Side-chain swaps in a minibinder against a Chlamydiia N-acetyltransferase domain-containing protein

Target sequence: MNMTISKASLDDWQTVQNLARFYVYDMARYCGFLPGWETPPNGLYTCDDLSSYFTDSDRYSFLIKVDHELAGFVLINKVGSIPEVDWNMGEFFVISKFQGKGVGRTAAEQIFMQFPGLWEVMQIPENKGAIAFWNKVIQRYTNGHFMHTQTLIPKPIAHIMEVLRFDSLLNFNHL

Starting binder, 76 residues: SEVDDYFDALEWLLEMIDTAKGEARAYYFRLYERVLELLEKEIENLSGSSRSRARELFEYYRDRYEEEKERFPGEY

In silico complex, binder last:
């Protein structure tokens, strides 16, 4: 199994937007009983418009492939819970077929290495799968040198996010 | 201010509690409680008159939480 991660272009926007519907479907397994997560009346899951990850200079998008087959995407931005954050994992998705095979871990580690600095990864508290995944990946990547906190996202719909914060280049072991 | 964002969220949640039904209302009650918990921690990071003023407003929203539970028994 050969995983690659490559910079996406504007030509990939619609592909990522289409794939994001299944990302929302997967999250609904844990989040689907929360307000606003109802099954669409027409049966068509949708995701918010992701075009800014393909047009904005402070946003970055990547395709994950396994043996040349599309397997997911990574979308990163620079908007964390505090102004010191260099990188925030905006959206991260591995399609169900390739889950539980190390694809997500390998992709995340490559992204953290490629984008050095202070990282945040946020999780919806009800998304137990994402919480377990990110805690395990980041514990391993940092050798336990990370901070766990919570933050309020006040608008447009108020909610709480779990936050993992770490320096991708350094242990948080310094003077 | 970040503390103001918490108070804005609590006001919004009071509106959601008032208009929602069933499991959605129960979720908004739980979220309100979580916001209060985080807000209390944020207030501890303030000092002087800012902390005193924030604490008074916090008590108001904590009292409102208990009042709303009385309005909607079994829905939290």

All structures and effects described here come from computation, and none has been measured experimentally.

(1) The predicted affinity conferred by p.Tyr27Leu with p.Arg34Phe falls far short of that of the starting design. Both positions lie in binder helix 2, where Tyr27 rests on the target's Leu34 and Pro35, and Arg34 lies against target Ile160 and forms a salt bridge with Glu162. The variant cannot be placed reliably on the target. Losing the broad ring, the positive charge or both may be responsible.

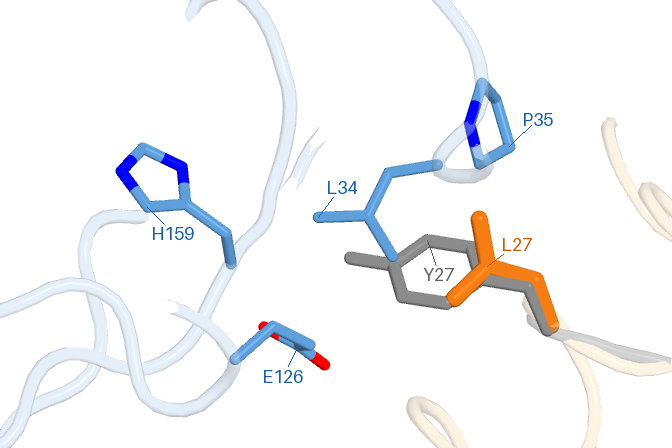
Close-up of p.Tyr27Leu laid onto the earlier design's pose near target Leu34, Pro35, Glu126 and His159, with the old side chain gray, the new one orange and target residues blue. Throughout, dashed lines are the polar contacts of just the one model drawn; a bond that most other predictions lack is treated as absent in the text.

(2) Consequence of p.Tyr28Val with p.Arg34Met: greatly weakened binding in the prediction. Binder Tyr28, also in helix 2, covers target Pro35, and aromatic rings generally stack well on proline. Valine is probably too short to do the same, while methionine keeps much of arginine's length but cannot pair with target Glu162. No dependable bound arrangement emerges, and the starting design remains the running best.

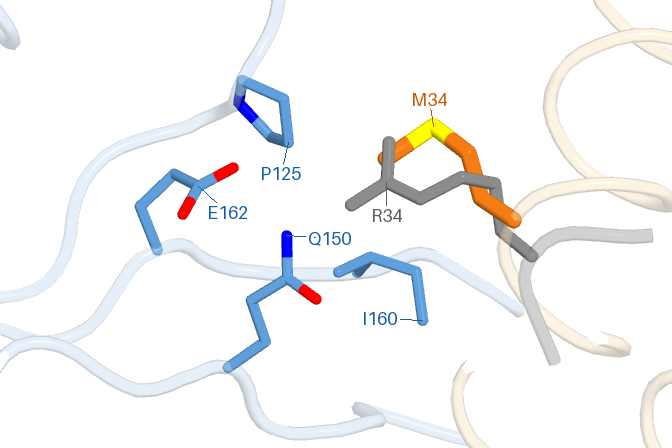
Close-up of p.Arg34Met with target Pro125, Gln150, Ile160 and Glu162.

(3) The p.Asp5Glu and p.Tyr6Phe variant of the binder roughly keeps its predicted affinity. In helix 1, Glu5 meets target Pro154 as aspartate does, and Phe6 takes over tyrosine's contact with target Leu152. The longer acid appears tolerated, and the hydroxyl seems unnecessary against a nonpolar partner. Neither swap is carried forward.

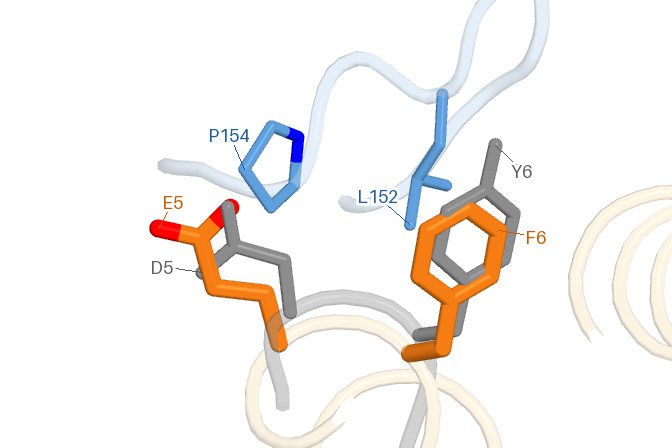
Close-up of p.Asp5Glu and p.Tyr6Phe with target Leu152 and Pro154.

(4) Entry for p.Leu31Phe with p.Leu38Met: relative to the running best, modelled binding is about unchanged. These helix 2 residues face the target's strands. Phe31 retains leucine's contacts with His159 and Ile160 and extends to Leu152 and Ala158. Met38 retains Gln150 and Ile160 and adds Thr151 and Leu152. The surface evidently has room for these hydrophobic side chains, but wider contact brings no clear gain, and both leucines stay.

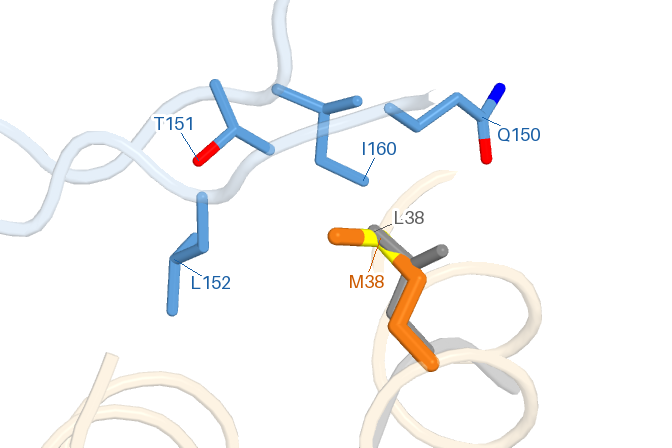
Close-up of p.Leu38Met with target Gln150, Thr151, Leu152 and Ile160.

(5) With p.Ala9Ile and p.Leu31Ile in place, predicted binding falls steeply. In the running best, Ala9 of helix 1 sits against target Leu152, and Leu31 against His159 and Ile160; the variant's position on the target is uncertain. Isoleucine may crowd the space that alanine fills, and its branch near the backbone may fit poorly at 31, where leucine and phenylalanine both branch farther out. The pair is discarded.

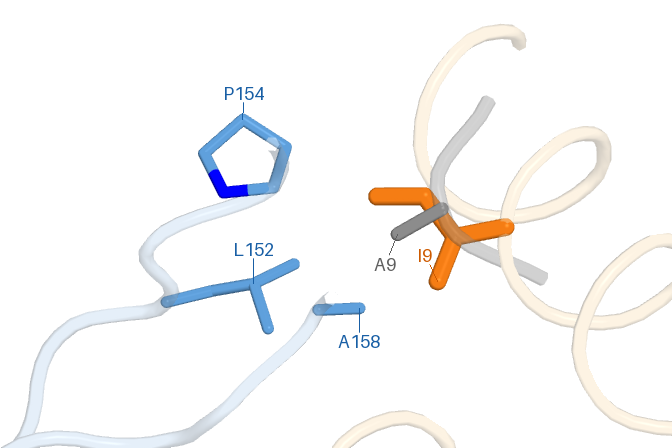
Close-up of p.Ala9Ile with target Leu152, Pro154 and Ala158.

(6) The computed affinity conferred by p.Ala24Tyr with p.Glu33Lys exceeds that of the running best. In helix 2, Ala24 only grazes target Pro35, whereas Tyr24 lies against Leu34 and Pro35 and hydrogen bonds to Glu38 in the same loop. Binder position 33 has no lasting target contact with either residue, and binder Arg34 gains a hydrogen bond to target Gln150. Tyrosine's ring and hydroxyl offer the likeliest explanation, although the swaps are not separated. Both enter the running best.

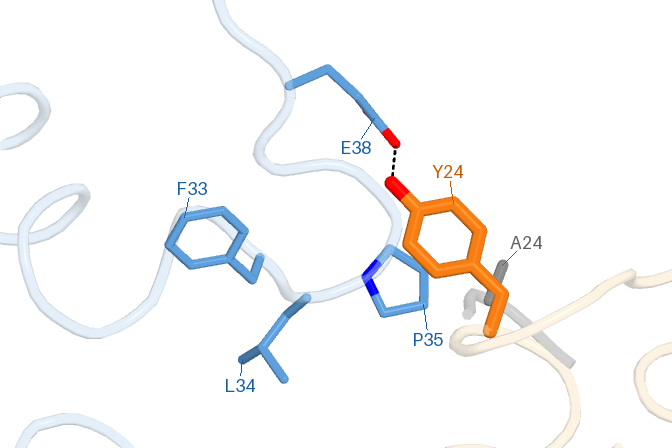
Close-up of p.Ala24Tyr with target Phe33, Leu34, Pro35 and Glu38.

(7) Consequence of p.Tyr24Trp with p.Leu31Ala: much weaker predicted binding. The model finds no trustworthy placement for this variant. Tryptophan is bulkier than tyrosine and may not reproduce its hydrogen bond to target Glu38, while alanine removes most of the side chain that covers target His159 and Ile160. Either could account for the loss, and the running best stands.

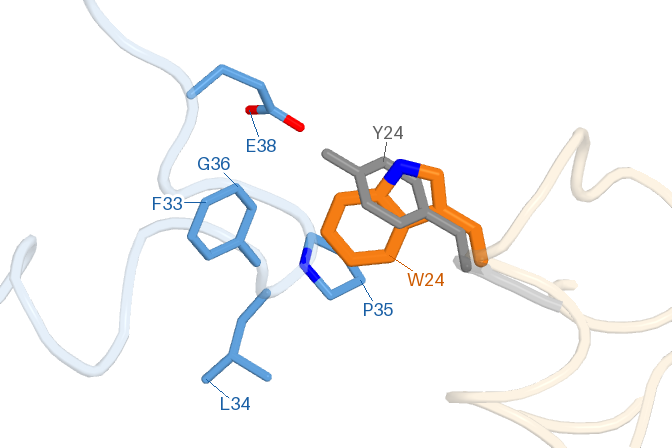
Close-up of p.Tyr24Trp laid onto the earlier design's pose near target Phe33, Leu34, Pro35, Gly36 and Glu38.

(8) The p.Met16Gln and p.Asp18Glu variant of the binder gains predicted affinity. Neither helix 1 position touches the target consistently, before or after, so contacts do not explain the result. Glutamate generally suits a helix better than aspartate, which could matter indirectly. Both swaps are carried forward.

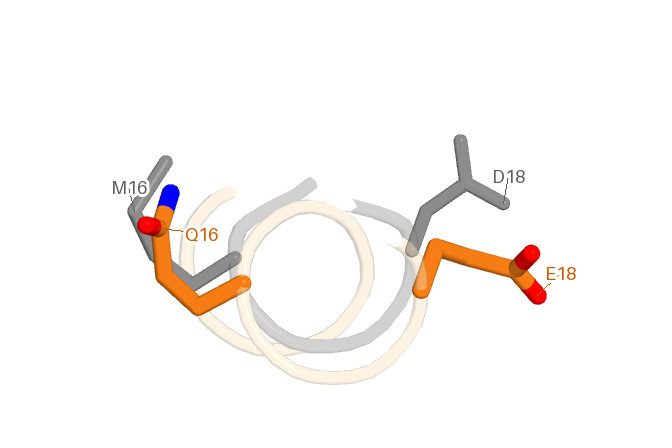
Close-up of p.Met16Gln and p.Asp18Glu, with no target residue near enough to be drawn.

(9) Entry for p.Tyr24Leu with p.Tyr27Leu: relative to the running best, computed binding deteriorates sharply. Both binder tyrosines lie on target Leu34 and Pro35, and with leucines there the complex is no longer predicted with confidence. Hydrophobic character alone seems insufficient for this loop, since leucine offers neither a flat ring nor a hydrogen bond to target Glu38. The tyrosines are retained.

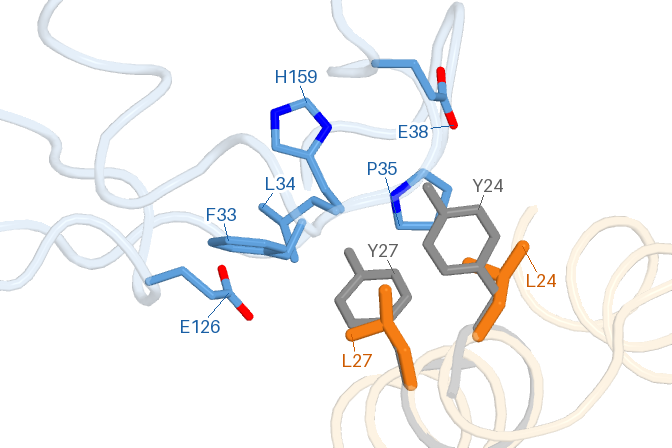
Close-up of p.Tyr24Leu and p.Tyr27Leu laid onto the earlier design's pose near target Phe33, Leu34, Pro35, Glu38, Glu126 and His159.

(10) With p.Leu31Arg and p.Arg34Tyr in place, modelled binding drops far below the running best, and no reliable arrangement is found. Arginine at 31 puts a charge where leucine covers target His159 and Ile160, which is plausibly costly. Binder Arg34 only brushes target Gln150 and Ile160 in the current running best, so its direct contacts say little about the cost of replacing it. Neither swap is kept.

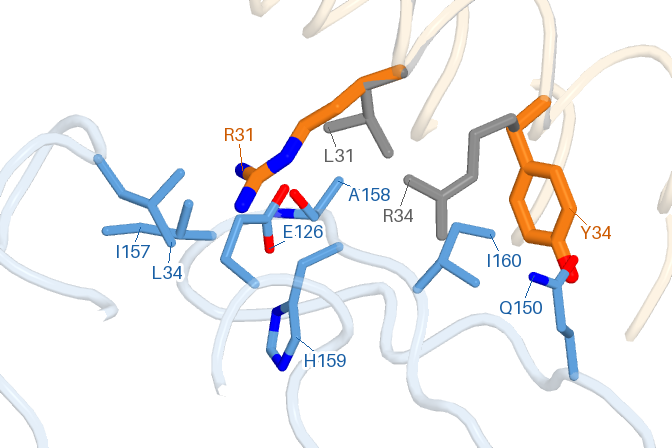
Close-up of p.Leu31Arg and p.Arg34Tyr laid onto the earlier design's pose near target Leu34, Glu126, Gln150, Ile157, Ala158, His159 and Ile160.

(11) The predicted affinity conferred by p.Tyr24Phe with p.Arg34Tyr trails that of the running best by a wide margin. Phenylalanine keeps the ring that meets target Leu34 and Pro35 but lacks the hydroxyl for Glu38. The variant has no secure placement. Because p.Arg34Tyr also appears in variant 10, the loss cannot be assigned to the missing hydroxyl alone. The running best is unchanged.

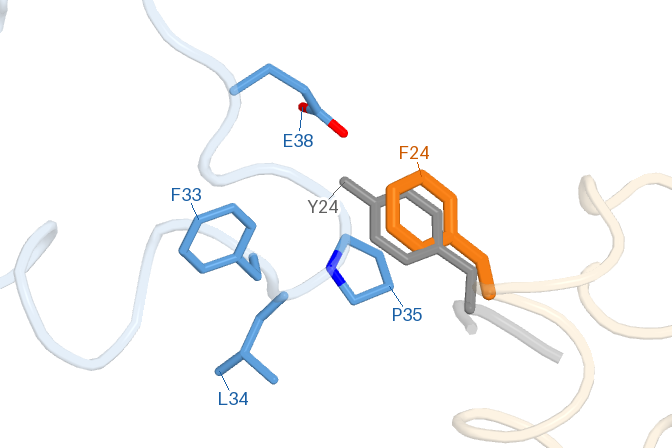
Close-up of p.Tyr24Phe with target Phe33, Leu34, Pro35 and Glu38.

(12) Consequence of p.Trp12Tyr with p.Leu38Asn: approximately preserved binding in the model. In helix 1, Trp12 contacts target Ile157 and Ala158, while the smaller Tyr12 reaches only Ile157. Leu38 lightly touches target Gln150, Thr151, Leu152 and Ile160, whereas Asn38 hydrogen bonds to Gln150 and rests on Ile160. Binder Arg30 and Arg34 also gain salt bridges to target Glu126. Polar gains may offset the reduced packing, and the variant is not adopted.

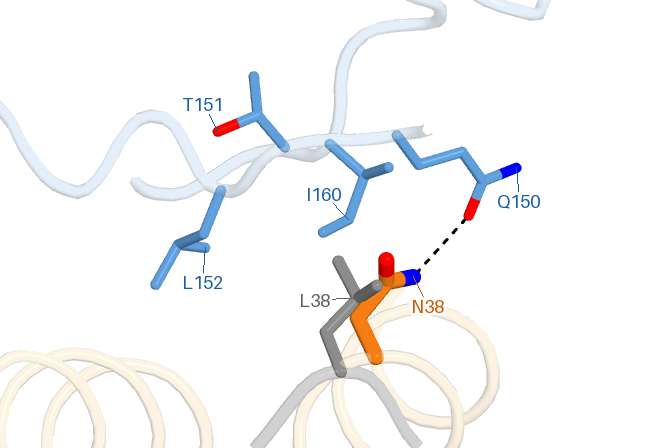
Close-up of p.Leu38Asn with target Gln150, Thr151, Leu152 and Ile160.

(13) The p.Asp5Phe and p.Tyr27Ile variant of the binder loses much of its predicted affinity, and its position on the target is unresolved. A large ring replaces the small acid beside target Pro154, and a branched aliphatic group replaces the ring on target Leu34 and Pro35. As in variants 1 and 9, removing Tyr27 accompanies a large loss, though Phe5 may contribute. Both swaps are dropped.

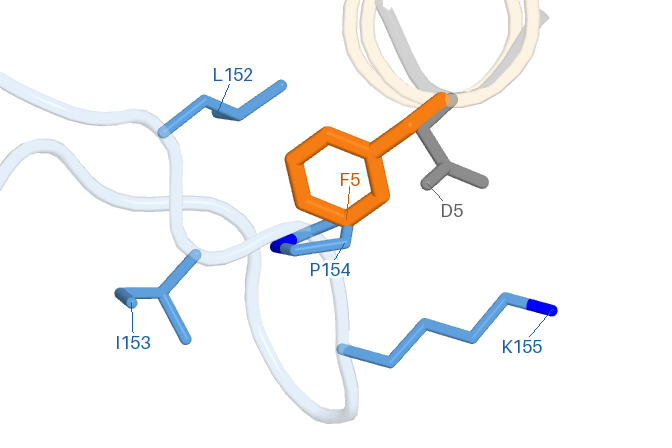
Close-up of p.Asp5Phe laid onto the earlier design's pose near target Leu152, Ile153, Pro154 and Lys155.

(14) Entry for p.Ser1Met with p.Phe29Leu: relative to the running best, predicted binding improves. Position 1, in the binder's terminal loop, and position 29, in helix 2, make no persistent target contact in either design. Elsewhere, binder Asp8 now meets target Lys155, and binder Val35 meets target Leu152. A subtle change in how the helices sit may be involved, but the swapped residues' own contacts give no explanation. This variant becomes the running best.

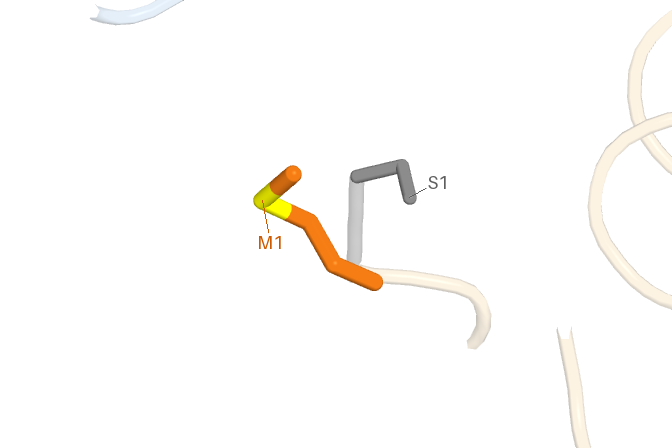
Close-up of p.Ser1Met, with no target residue near enough to be drawn.

(15) With p.Tyr24Glu and p.Ser52Glu in place, computed binding falls. Glu24 still touches target Pro35 but loses Leu34 and the hydrogen bond to Glu38, whose negative charge may also repel it. Binder position 52, in helix 3, has no regular target contact with either side chain, which makes position 24 the more probable cause. Neither swap is carried forward.

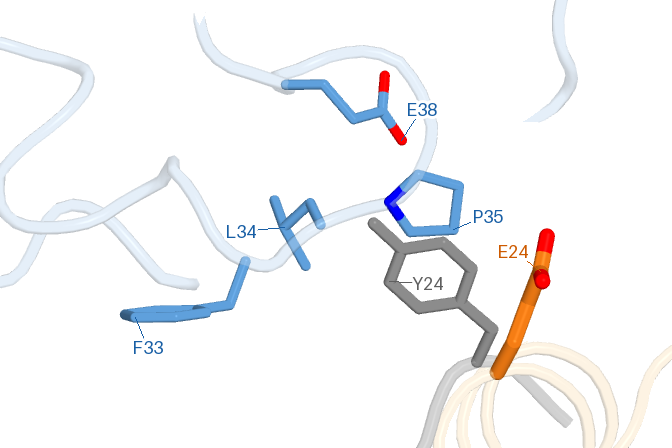
Close-up of p.Tyr24Glu with target Phe33, Leu34, Pro35 and Glu38.

(16) The modelled affinity conferred by p.Glu18Asp with p.Tyr24Ala trails that of the running best. Both swaps restore starting residues. Position 18 remains out of steady contact, while Ala24 merely skims target Pro35 and gives up Leu34 and Glu38. Binder Asp8 also loses its contact with target Lys155. The result supports a role for Tyr24 without excluding one for Glu18, and both are retained.

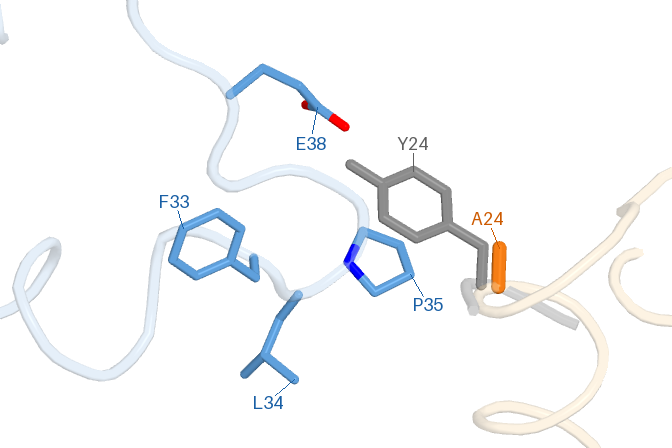
Close-up of p.Tyr24Ala with target Phe33, Leu34, Pro35 and Glu38.

(17) Consequence of p.Tyr24Val with p.Arg34Lys: severely weakened predicted binding. Val24 makes only glancing contact with target Pro35, without tyrosine's other partners, and binder Asp8 again loses target Lys155. Lys34 preserves arginine's hydrogen bond to target Gln150 and its contact with Ile160, and adds packing against Gln150. The visible losses point toward position 24, but they do not explain why this pair fares so poorly when the alanine variant loses similar contacts. The running best stands.

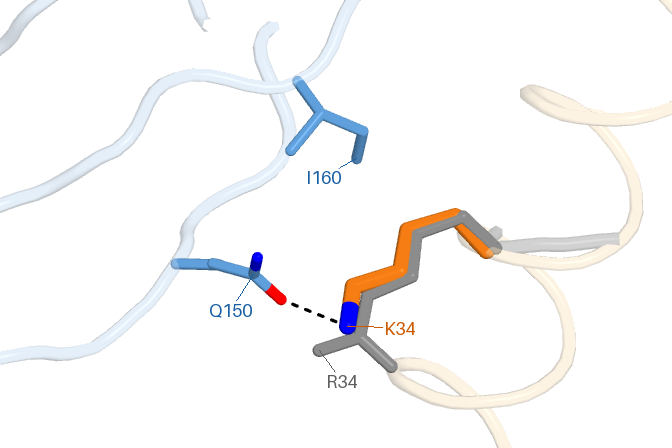
Close-up of p.Arg34Lys with target Gln150 and Ile160.

The best design overall is variant 14, which carries p.Ser1Met, p.Met16Gln, p.Asp18Glu, p.Ala24Tyr, p.Phe29Leu and p.Glu33Lys. Its predicted binding is far better than that of the starting design, and its interface is modelled with confidence.

Final binder: MEVDDYFDALEWLLEQIETAKGEYRAYYLRLYKRVLELLEKEIENLSGSSRSRARELFEYYRDRYEEEKERFPGEY

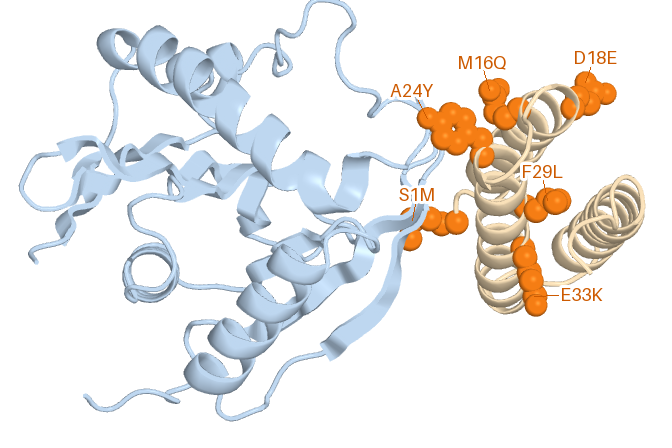
The whole final complex, with the target pale blue, the binder pale orange and the side chains that differ from the start shown as orange spheres.

On the target's Leu34 and Pro35 loop, the predictions favor aromatic cover from binder Tyr24, Tyr27 and Tyr28, with Tyr24 also hydrogen bonding to Glu38. On the target's strands, they favor leucine or phenylalanine at binder position 31 against His159 and Ile160, arginine at 34 beside Gln150 and Ile160, and Val35 against Leu152. Position 38 is more permissive, accepting leucine, methionine or asparagine.

Along helix 1, the favored pattern is an acid at 5 beside target Pro154, an aromatic ring at 6 and a small alanine at 9 against Leu152, Asp8 in a salt bridge with Lys155, and tryptophan or tyrosine at 12 on Ile157. Changes away from the interface can also help, for reasons the contacts leave open.

The predictions argue against replacing the tyrosines at 24, 27 and 28 or Arg34, against alanine, isoleucine or arginine at 31, and against bulky hydrophobic groups at 5 or 9. Every swap is tested with a partner, so these cautions are firmest where losses recur, at positions 24, 27, 31 and 34.